User: How can a nanobody grip a surface where greasy and aromatic side chains lie among charged ones? My target is an exonuclease domain-containing protein.

Target sequence: MIVADIEATGLDPKKHSILSIGAVELEHPERQFYGECRMWEGASIMSDALEVNGFTRQECTDPKKHSLEELMQLFLHWINQCEEKTLAGHNVSFDRDFMNDSFARAHIGWHFPYRTLDLHTMAYMDATKRSIAIPHKNERTDLSLDAILSYLGLPEEPKPHIGINGAKYEAEAFSRLLYGKNLLPEFEKYPINHPE

Starting nanobody: QVQLQESGGGLVQAGGSLRLSCAASGTTSGINYTGWYRQAPGKEREFVATIFNDGSTLYADSVKGRFTISRDNAKNTVYLQMNSLKPEDTAVYYCAVNLIDVRNYLYWGQGTQVTVSS

The predicted pose of the binder on its target:
């Protein structure tokens, strides 16, 4: 299971660029990936996206960062060393669509398969099985990453969303939902409130 | 925090060989991979080769079979052995180090000139 989290310049992979990829292999959590790139030529920037992820407009065009092609080649090399390559994450179809568009832009003949493991769905199932009320907003589920982390007795993801933190918090949440176990050393101090 | 020093560049005839060195100093814990990149005058920087912590390697198609990346952990030094050099390999060669735990995750050396004459 590859637990991945991206940061991007916006919401539409046809218009916006990946800026970073963080990933953790759940079965071997010491295997971690983090990479940044400058945005692809002609990509657009939504100001709201940069406020969330903490990237500056200057960083989006920094020539000292990898190109998108370089980042995607490094990421594929890391993926190929994983034993199990099913993509996982919170609302992970967003990340899949950006990463698969980026593989295509990099002229890489590989992409993630359609099937994913979504943390939102797993948290929904766990809460339902325990007869715990699922928070709602605007007549929809409100199972944000921070809501799922709180449900599991974990701290919120630090802001701004930088580095590999998103992938690490998601991987810890997956381990607690799937196995009732702590995964990463930095989370050992938080009690397991959902034992298997 | 990490400091990088490239060496081993110079002038060589086509078909010749050079070995580049990238010595890392300062805080070298948390290095995830070390890469070589090159930039010819008027061109964009391009990827050459990378060595990862697990010893695996990645090469650009243009250098596969001619260049070899290797590491000496005792010296904190990464090498690029360049064989069968071509005039098209003429560039400034840079090493770069990736650190996994920091936002400023990619550190660059100053570069070393490689010139391949026909």
């Amino acid at each position: 299971m590859i637990v991945a989290d991206i940061e991007a310049t916006g919401l539409d992979p046809k218009k916006h660029s990946i800026l970073s990829i963080g990933a953790v292999e759940l079965e071997h959590p010491e295997r971690q990936f983090y990479g940044e790139c400058r945005m692809w030529e002609g990509a657009s920037i939504m100001s709201d996206a940069l406020e969330v992820n903490g990237f500056t407009r200057q960083e989006c065009t920094d020539p000292k960062k990898h190109s998108l092609e370089e980042l995607m080649q490094l990421f594929l090399h890391w993926i190929n060393q994983c034993e199990e390559k099913t993509l996982a994450g919170h609302n992970v179809s967003f990340d899949r669509d950006f990463m698969n568009d980026s593989f295509a832009r990099a002229h890489i003949g590989w992409h993630f398969p359609y099937r994913t493991l979504d943390l939102h769905t797993m948290a929904y199932m766990d809460a339902t099985k325990r007869s715990i009320a699922i928070p709602h907003k605007n007549e929809r589920t409100d199972l944000s990453l921070d809501a799922i982390l709180s449900y599991l007795g974990l701290p919120e993801e630090p802001k701004p969303h930088i580095g590999i933190n998103g992938a690490k918090y998601e991987a810890e949440a997956f381990s607690r939902l799937l196995y009732g176990k702590n995964l990463l050393p930095e989370f050992e101090k938080y009690p397991i409130n959902h034992p298997e | 925090q990490v400091q990088l020093q490239e060496s081993g560049g110079g002038l060589v005839q086509a078909g010749g060989s050079l070995r580049l060195s990238c010595a890392a100093s300062g805080t070298t814990s948390g290095i995830n991979y070390t890469g070589w990149y090159r930039q010819a005058p008027g061109k964009e920087r391009e990827f050459v080769a990378t060595i990862f912590n697990d010893g695996s390697t990645l090469y650009a198609d243009s250098v596969k079979g001619r260049f070899t990346i290797s590491r000496d952990n005792a010296k904190n030094t990464v090498y690029l052995q360049m064989n069968s050099l071509k005039p098209e390999d003429t560039a400034v060669y840079y090493c770069a180090v990736n650190l996994i735990d920091v936002r400023n995750y990619l550190y660059w050396g100053q570069g070393t000139q490689v010139t391949v004459s026909s």

Reply: It has to cover nonpolar patches across helices, a strand and loops, while leaving nearby polar groups with partners or access to water. All structures and binding outcomes here are computer predictions, not measurements. Numbering runs sequentially along each chain, without an antibody scheme. Each trial is compared with the reference, the best design so far.

User: What does Phe52Ser do in the binder's CDR2?

Reply: Predicted affinity is much lower. In the reference, Phe52 rests against Leu74 and His77 on a target helix. With serine, the model cannot place the binder reliably, which suggests that a small polar group cannot replace the ring's nonpolar surface.

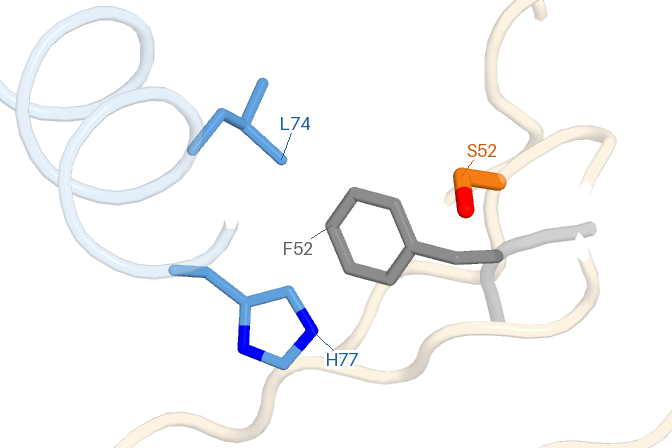
Phe52Ser beside target Leu74 and His77, with the old side chain gray, the new one orange and target residues blue. Only one of the repeated predictions is pictured each time, with dashes for its possible hydrogen bonds; the description keeps to bonds found in a majority of the models.

User: And Ile100Leu, in CDR3?

Reply: Predicted affinity is essentially unchanged. Isoleucine lies against Gln32 and Phe33 on the target's strand, and leucine keeps both while adding Tyr34. These equally sized hydrophobic residues appear to do a similar job, so Ile100 stays.

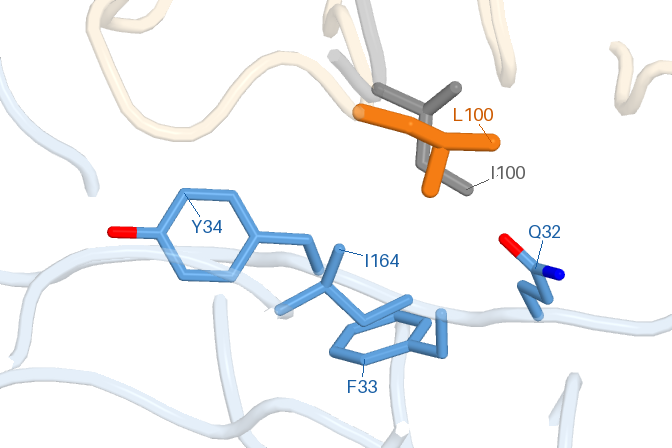
Ile100Leu with target Gln32, Phe33, Tyr34 and Ile164.

User: What about Asp54Ser in CDR2?

Reply: This lowers predicted affinity. Aspartate only grazes target Gln81, whereas serine hydrogen-bonds to it. Binder Asp101 also gains a salt bridge to target Lys168, and binder Arg103 no longer sits near the like-charged target Lys65. These seemingly helpful shifts do not explain the result, though losing the negative charge might.

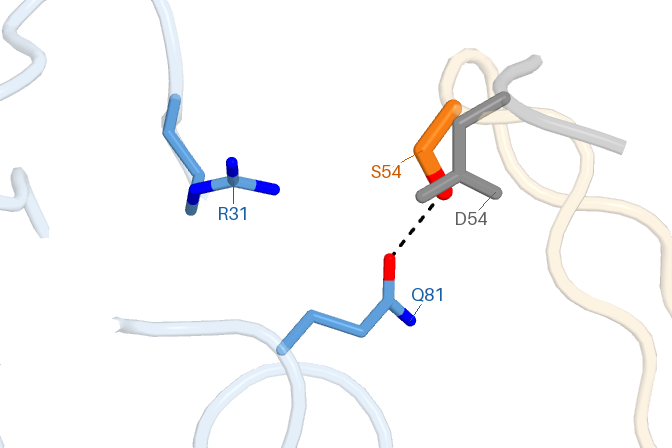
Asp54Ser with target Arg31 and Gln81.

User: How does Phe52His fare?

Reply: Predicted affinity falls sharply. No dependable binding arrangement emerges to replace phenylalanine's contacts with target Leu74 and His77. Histidine is aromatic but smaller and more polar, so a ring alone seems insufficient.

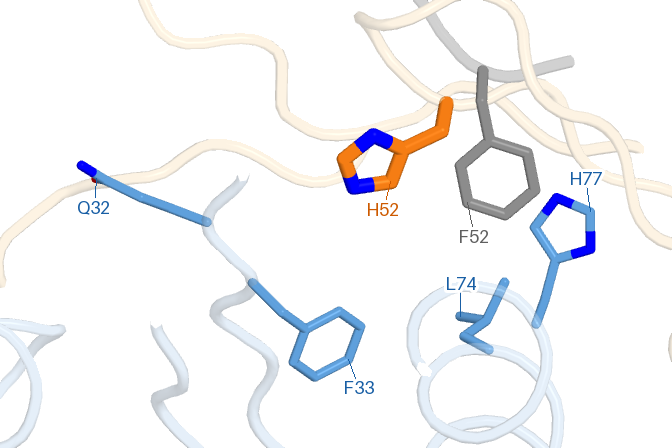
Phe52His with target Gln32, Phe33, Leu74 and His77.

User: What happens with Leu106His in CDR3?

Reply: Predicted affinity is far lower. Leucine sits against His66 in a target loop, while the histidine variant has no trustworthy placement. A polar ring may be a poor substitute for that nonpolar contact, but the new contacts are too uncertain to tell.

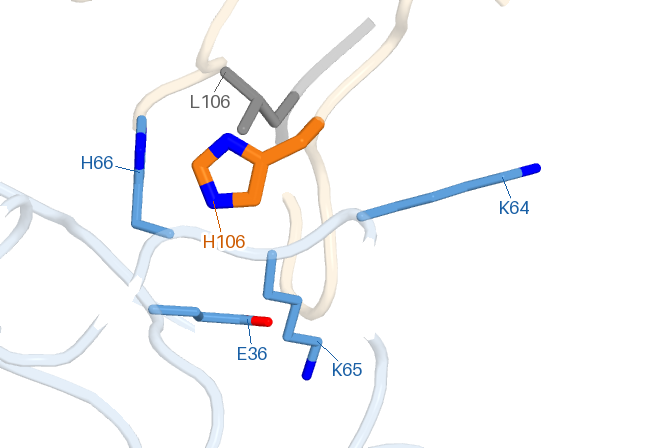
Leu106His with target Glu36, Lys64, Lys65 and His66.

User: And Asp54Gly?

Reply: The model gives lower affinity. Aspartate's faint touch on target Gln81 gives way to no consistent contact. That loss seems too small to be the explanation, but glycine, like serine, removes the charge, and it may also loosen the loop.

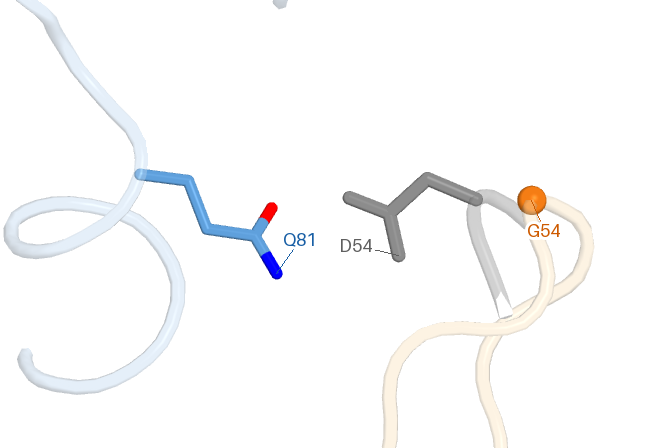
Asp54Gly with target Gln81.

User: What does Phe52Leu do?

Reply: It brings a large drop in predicted affinity, and again the binder's position becomes uncertain. Leucine is hydrophobic but lacks a flat face. Together, the three replacements suggest that target Leu74 and His77 favor a side chain that is both broad and nonpolar.

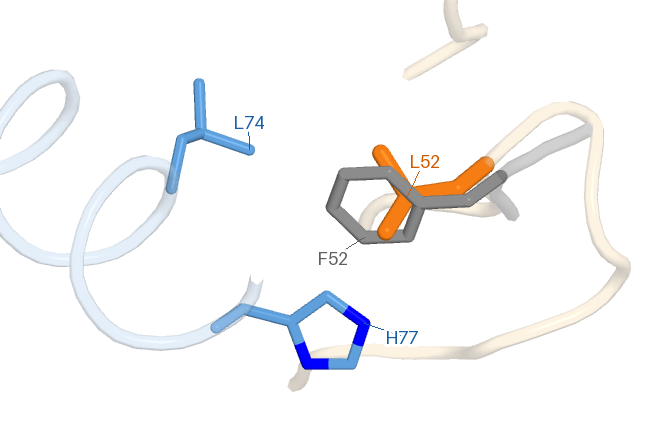
Phe52Leu with target Leu74 and His77.

User: How about Tyr105Phe in CDR3?

Reply: Predicted affinity is higher, and this becomes the reference. Tyrosine only brushes target Glu36, while phenylalanine settles against target Tyr34, Gly35, Glu36 and His66. Binder Asp101 also gains its salt bridge to target Lys168. Trimming the side chain by its hydroxyl may let the loop fit better.

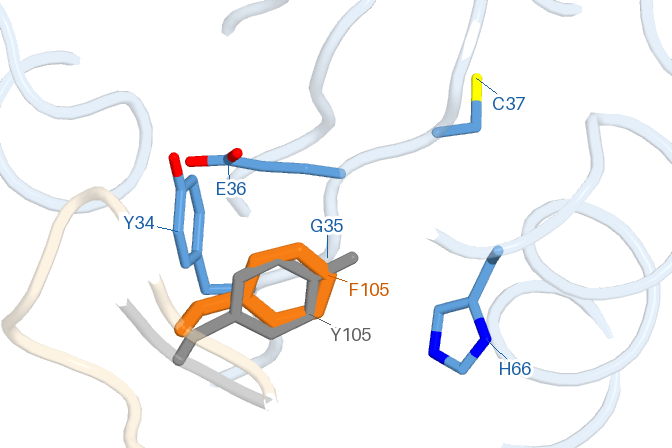
Tyr105Phe with target Tyr34, Gly35, Glu36 and His66.

User: And Leu99Ile, also in CDR3?

Reply: Here predicted affinity is lower. Leucine makes only glancing contact with target Tyr34, and isoleucine has no lasting contact. The bridge from binder Asp101 to target Lys168 disappears too, so branching next to the backbone may disturb the loop's shape.

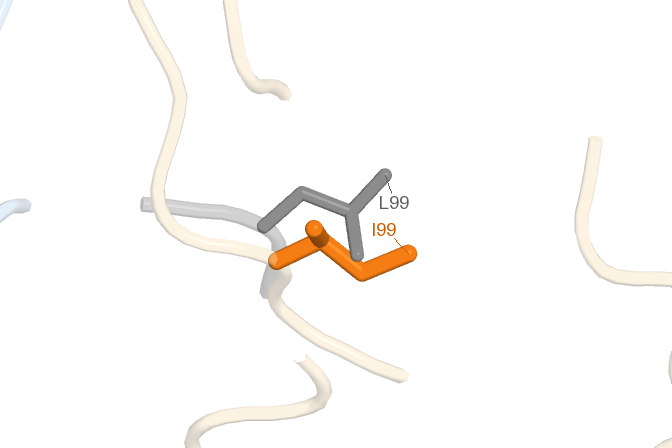
Leu99Ile, with no target residue near enough to be drawn.

User: What comes of Asp54Gln?

Reply: Predicted affinity goes down. In the current reference, Asp54 forms a salt bridge with Arg31 in a target loop. Glutamine instead hydrogen-bonds to the backbone of target Glu30. A neutral hydrogen bond apparently does not repay the lost charge pair, which also offers a reading of the serine and glycine results.

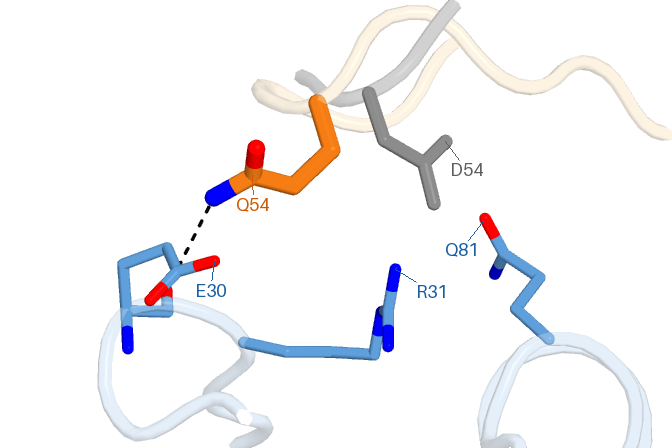
Asp54Gln with target Glu30, Arg31 and Gln81.

User: What about Ser56Asp in CDR2?

Reply: Affinity is predicted to be much lower. Serine hydrogen-bonds to target His77 and lies against Gln81, while aspartate makes only a hydrogen bond to Gln81. Binder framework residues Tyr37 and Phe47 gain contacts with target His66 and Glu70 respectively, hinting that the binder shifts. Losing the His77 bond and pressing a charge against the helix could both be costly.

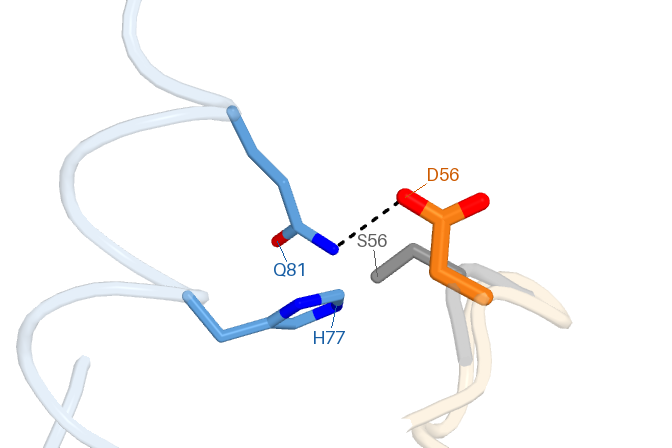
Ser56Asp with target His77 and Gln81.

User: How does Asn32Leu do in CDR1?

Reply: It raises predicted affinity and is carried forward alongside Phe105. Asparagine merely skims target Gln32, Phe33 and Tyr34, whereas leucine packs against Phe33. A nonpolar side chain that reaches this ring probably shields it from water better than an amide does.

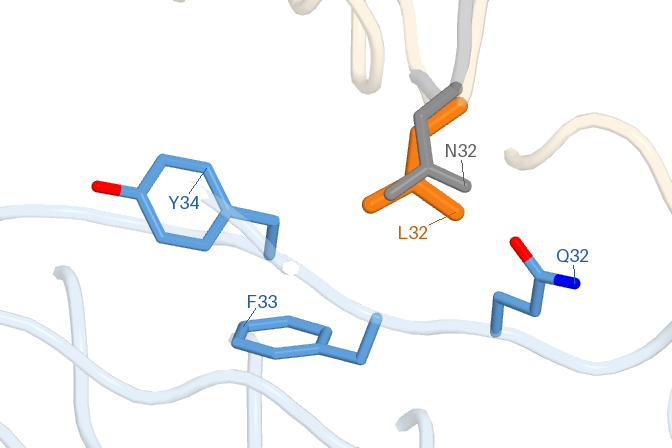
Asn32Leu with target Gln32, Phe33 and Tyr34.

User: What does Ile100Leu do on this reference?

Reply: Predicted affinity again stays about level. Isoleucine now contacts target Gln32, Phe33, Tyr34 and Ile164, and leucine keeps only Tyr34, while binder Arg45 gains a hydrogen bond to the backbone of target Lys65. The position seems to tolerate either shape, and Ile100 remains.

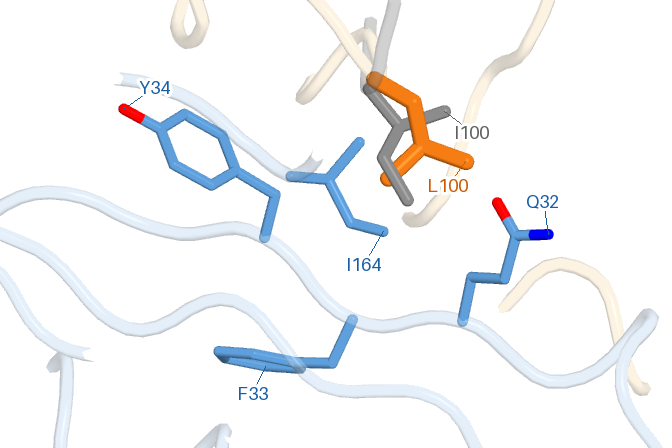
Ile100Leu with target Gln32, Phe33, Tyr34 and Ile164.

User: And Leu32Val?

Reply: Predicted affinity is far lower. Valine loses leucine's contact with target Phe33 and hardly reaches Gln32. Binder Tyr33 also stops packing against target His66, although binder Leu106 gains contact with target Lys65. Being nonpolar seems insufficient without leucine's reach.

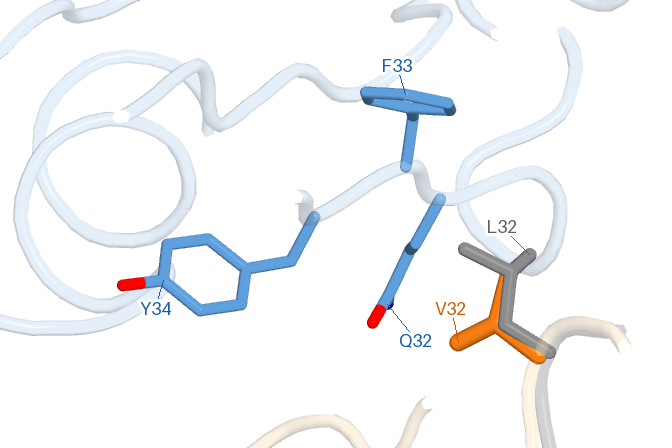
Leu32Val with target Gln32, Phe33 and Tyr34.

User: What happens with Asp54Tyr?

Reply: Predicted affinity drops steeply. Tyrosine gives up the salt bridge to target Arg31 and leans on the helix at Trp78 and Gln81, while binder Ile100 loses contact with target Tyr34. Every replacement tried here removes the negative charge, and this one's bulk may add a further penalty.

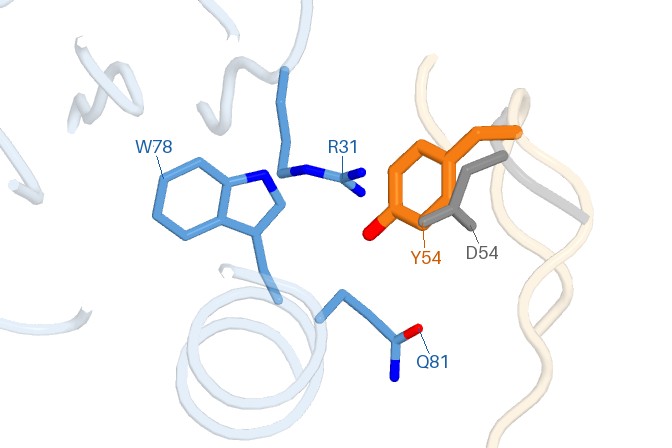
Asp54Tyr with target Arg31, Trp78 and Gln81.

User: How about Phe105Ser?

Reply: Predicted affinity is higher, making this the reference, with Leu32 retained. Of phenylalanine's contacts with target Tyr34, Gly35, Glu36 and His66, serine keeps only Tyr34. Elsewhere, binder Leu32 reaches target Tyr34, binder Phe52 reaches target Phe33, and binder Arg103 hydrogen-bonds to the backbone of target Gly54. Binder Tyr33 and Ile100 lose packing against target His66 and Tyr34 respectively. Both steps from tyrosine to serine shrink the side chain, so less bulk here may let the surrounding residues seat better.

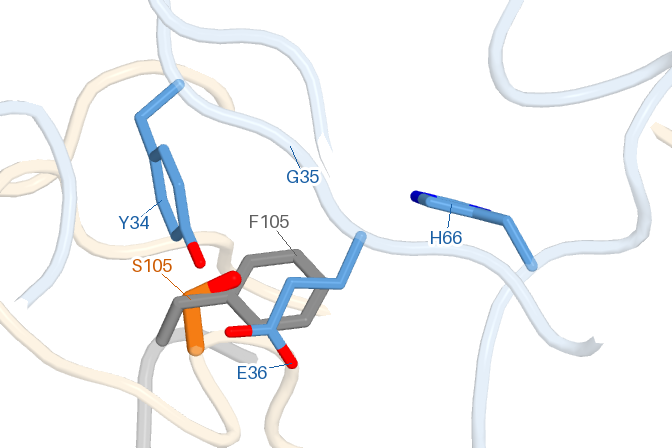
Phe105Ser with target Tyr34, Gly35, Glu36 and His66.

User: What does Arg103Tyr do in CDR3?

Reply: It leaves predicted affinity about the same. Arginine hydrogen-bonds to the backbone of target Gly54, lies against Gly54 and Phe55, and forms a salt bridge with Glu59. Tyrosine keeps the backbone bond and Phe55 contact, and meets Glu59 through packing and a hydrogen bond. Reach and hydrogen bonding may matter more than charge here. Arg103 stays.

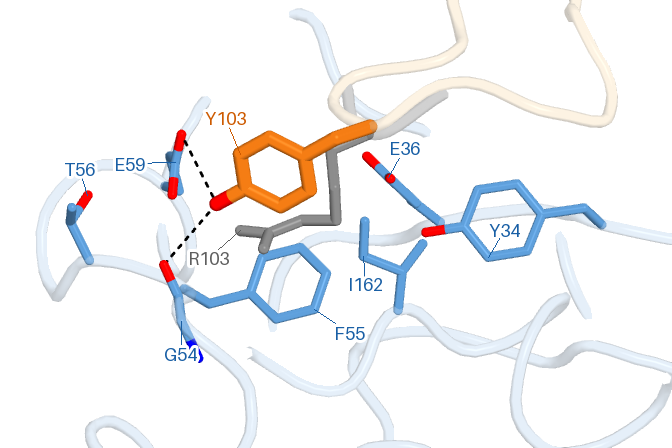
Arg103Tyr with target Gly54, Phe55 and Glu59.

User: And Thr57Asn in CDR2?

Reply: There is no real difference in predicted affinity. Both side chains only graze target His77, so this polar swap probably lies too far toward the edge to matter. Thr57 is kept.

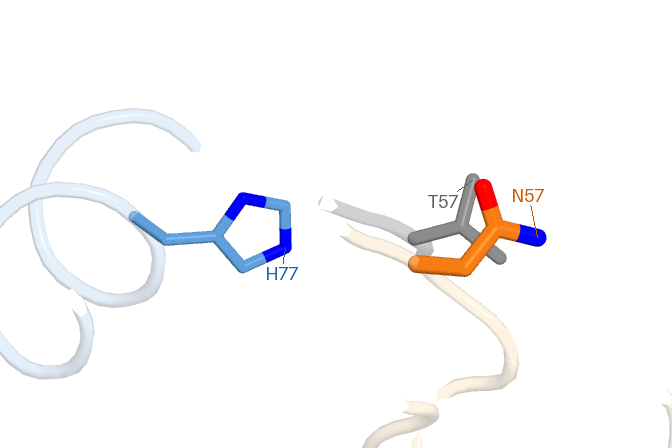
Thr57Asn with target His77.

User: Which design is best overall?

Reply: The one carrying Asn32Leu and Tyr105Ser, the latter reached through phenylalanine. Its predicted affinity is much higher than that of the starting design, and its interface is modelled with confidence.

Final nanobody: QVQLQESGGGLVQAGGSLRLSCAASGTTSGILYTGWYRQAPGKEREFVATIFNDGSTLYADSVKGRFTISRDNAKNTVYLQMNSLKPEDTAVYYCAVNLIDVRNSLYWGQGTQVTVSS

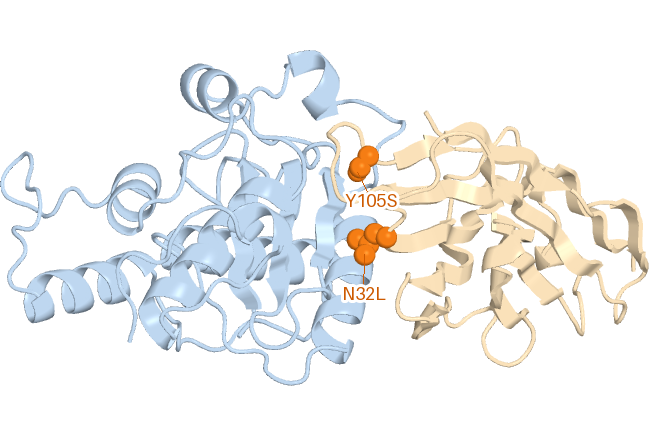
The whole final complex, with the target pale blue, the binder pale orange and side chains that differ from the start as orange spheres.

User: So what does this target want from a binder?

Reply: The predictions favor nonpolar packing with well-placed polar partners around it. Binder Phe52 supplies a broad nonpolar ring against target Phe33, Leu74, His77 and Trp78. Binder Leu32 reaches target Phe33 and Tyr34, and Leu106 lies against target Lys65 and His66. Around these, they favor a negative charge at binder position 54 for target Arg31, a small neutral hydrogen-bonding group at 56 for target His77, and a small residue at 105. Binder Tyr33, Arg45, Asp101 and Trp108 also make polar contacts, but were never varied.

There is some freedom in the binder: position 100 accepts isoleucine or leucine, 103 arginine or tyrosine, and 57 threonine or asparagine. The predictions argue against smaller or more polar residues at 52, neutral ones at 54, aspartate at 56, histidine at 106, and branching next to the backbone at 32 or 99. They favor the fit of the whole interface over extra contacts from any single side chain.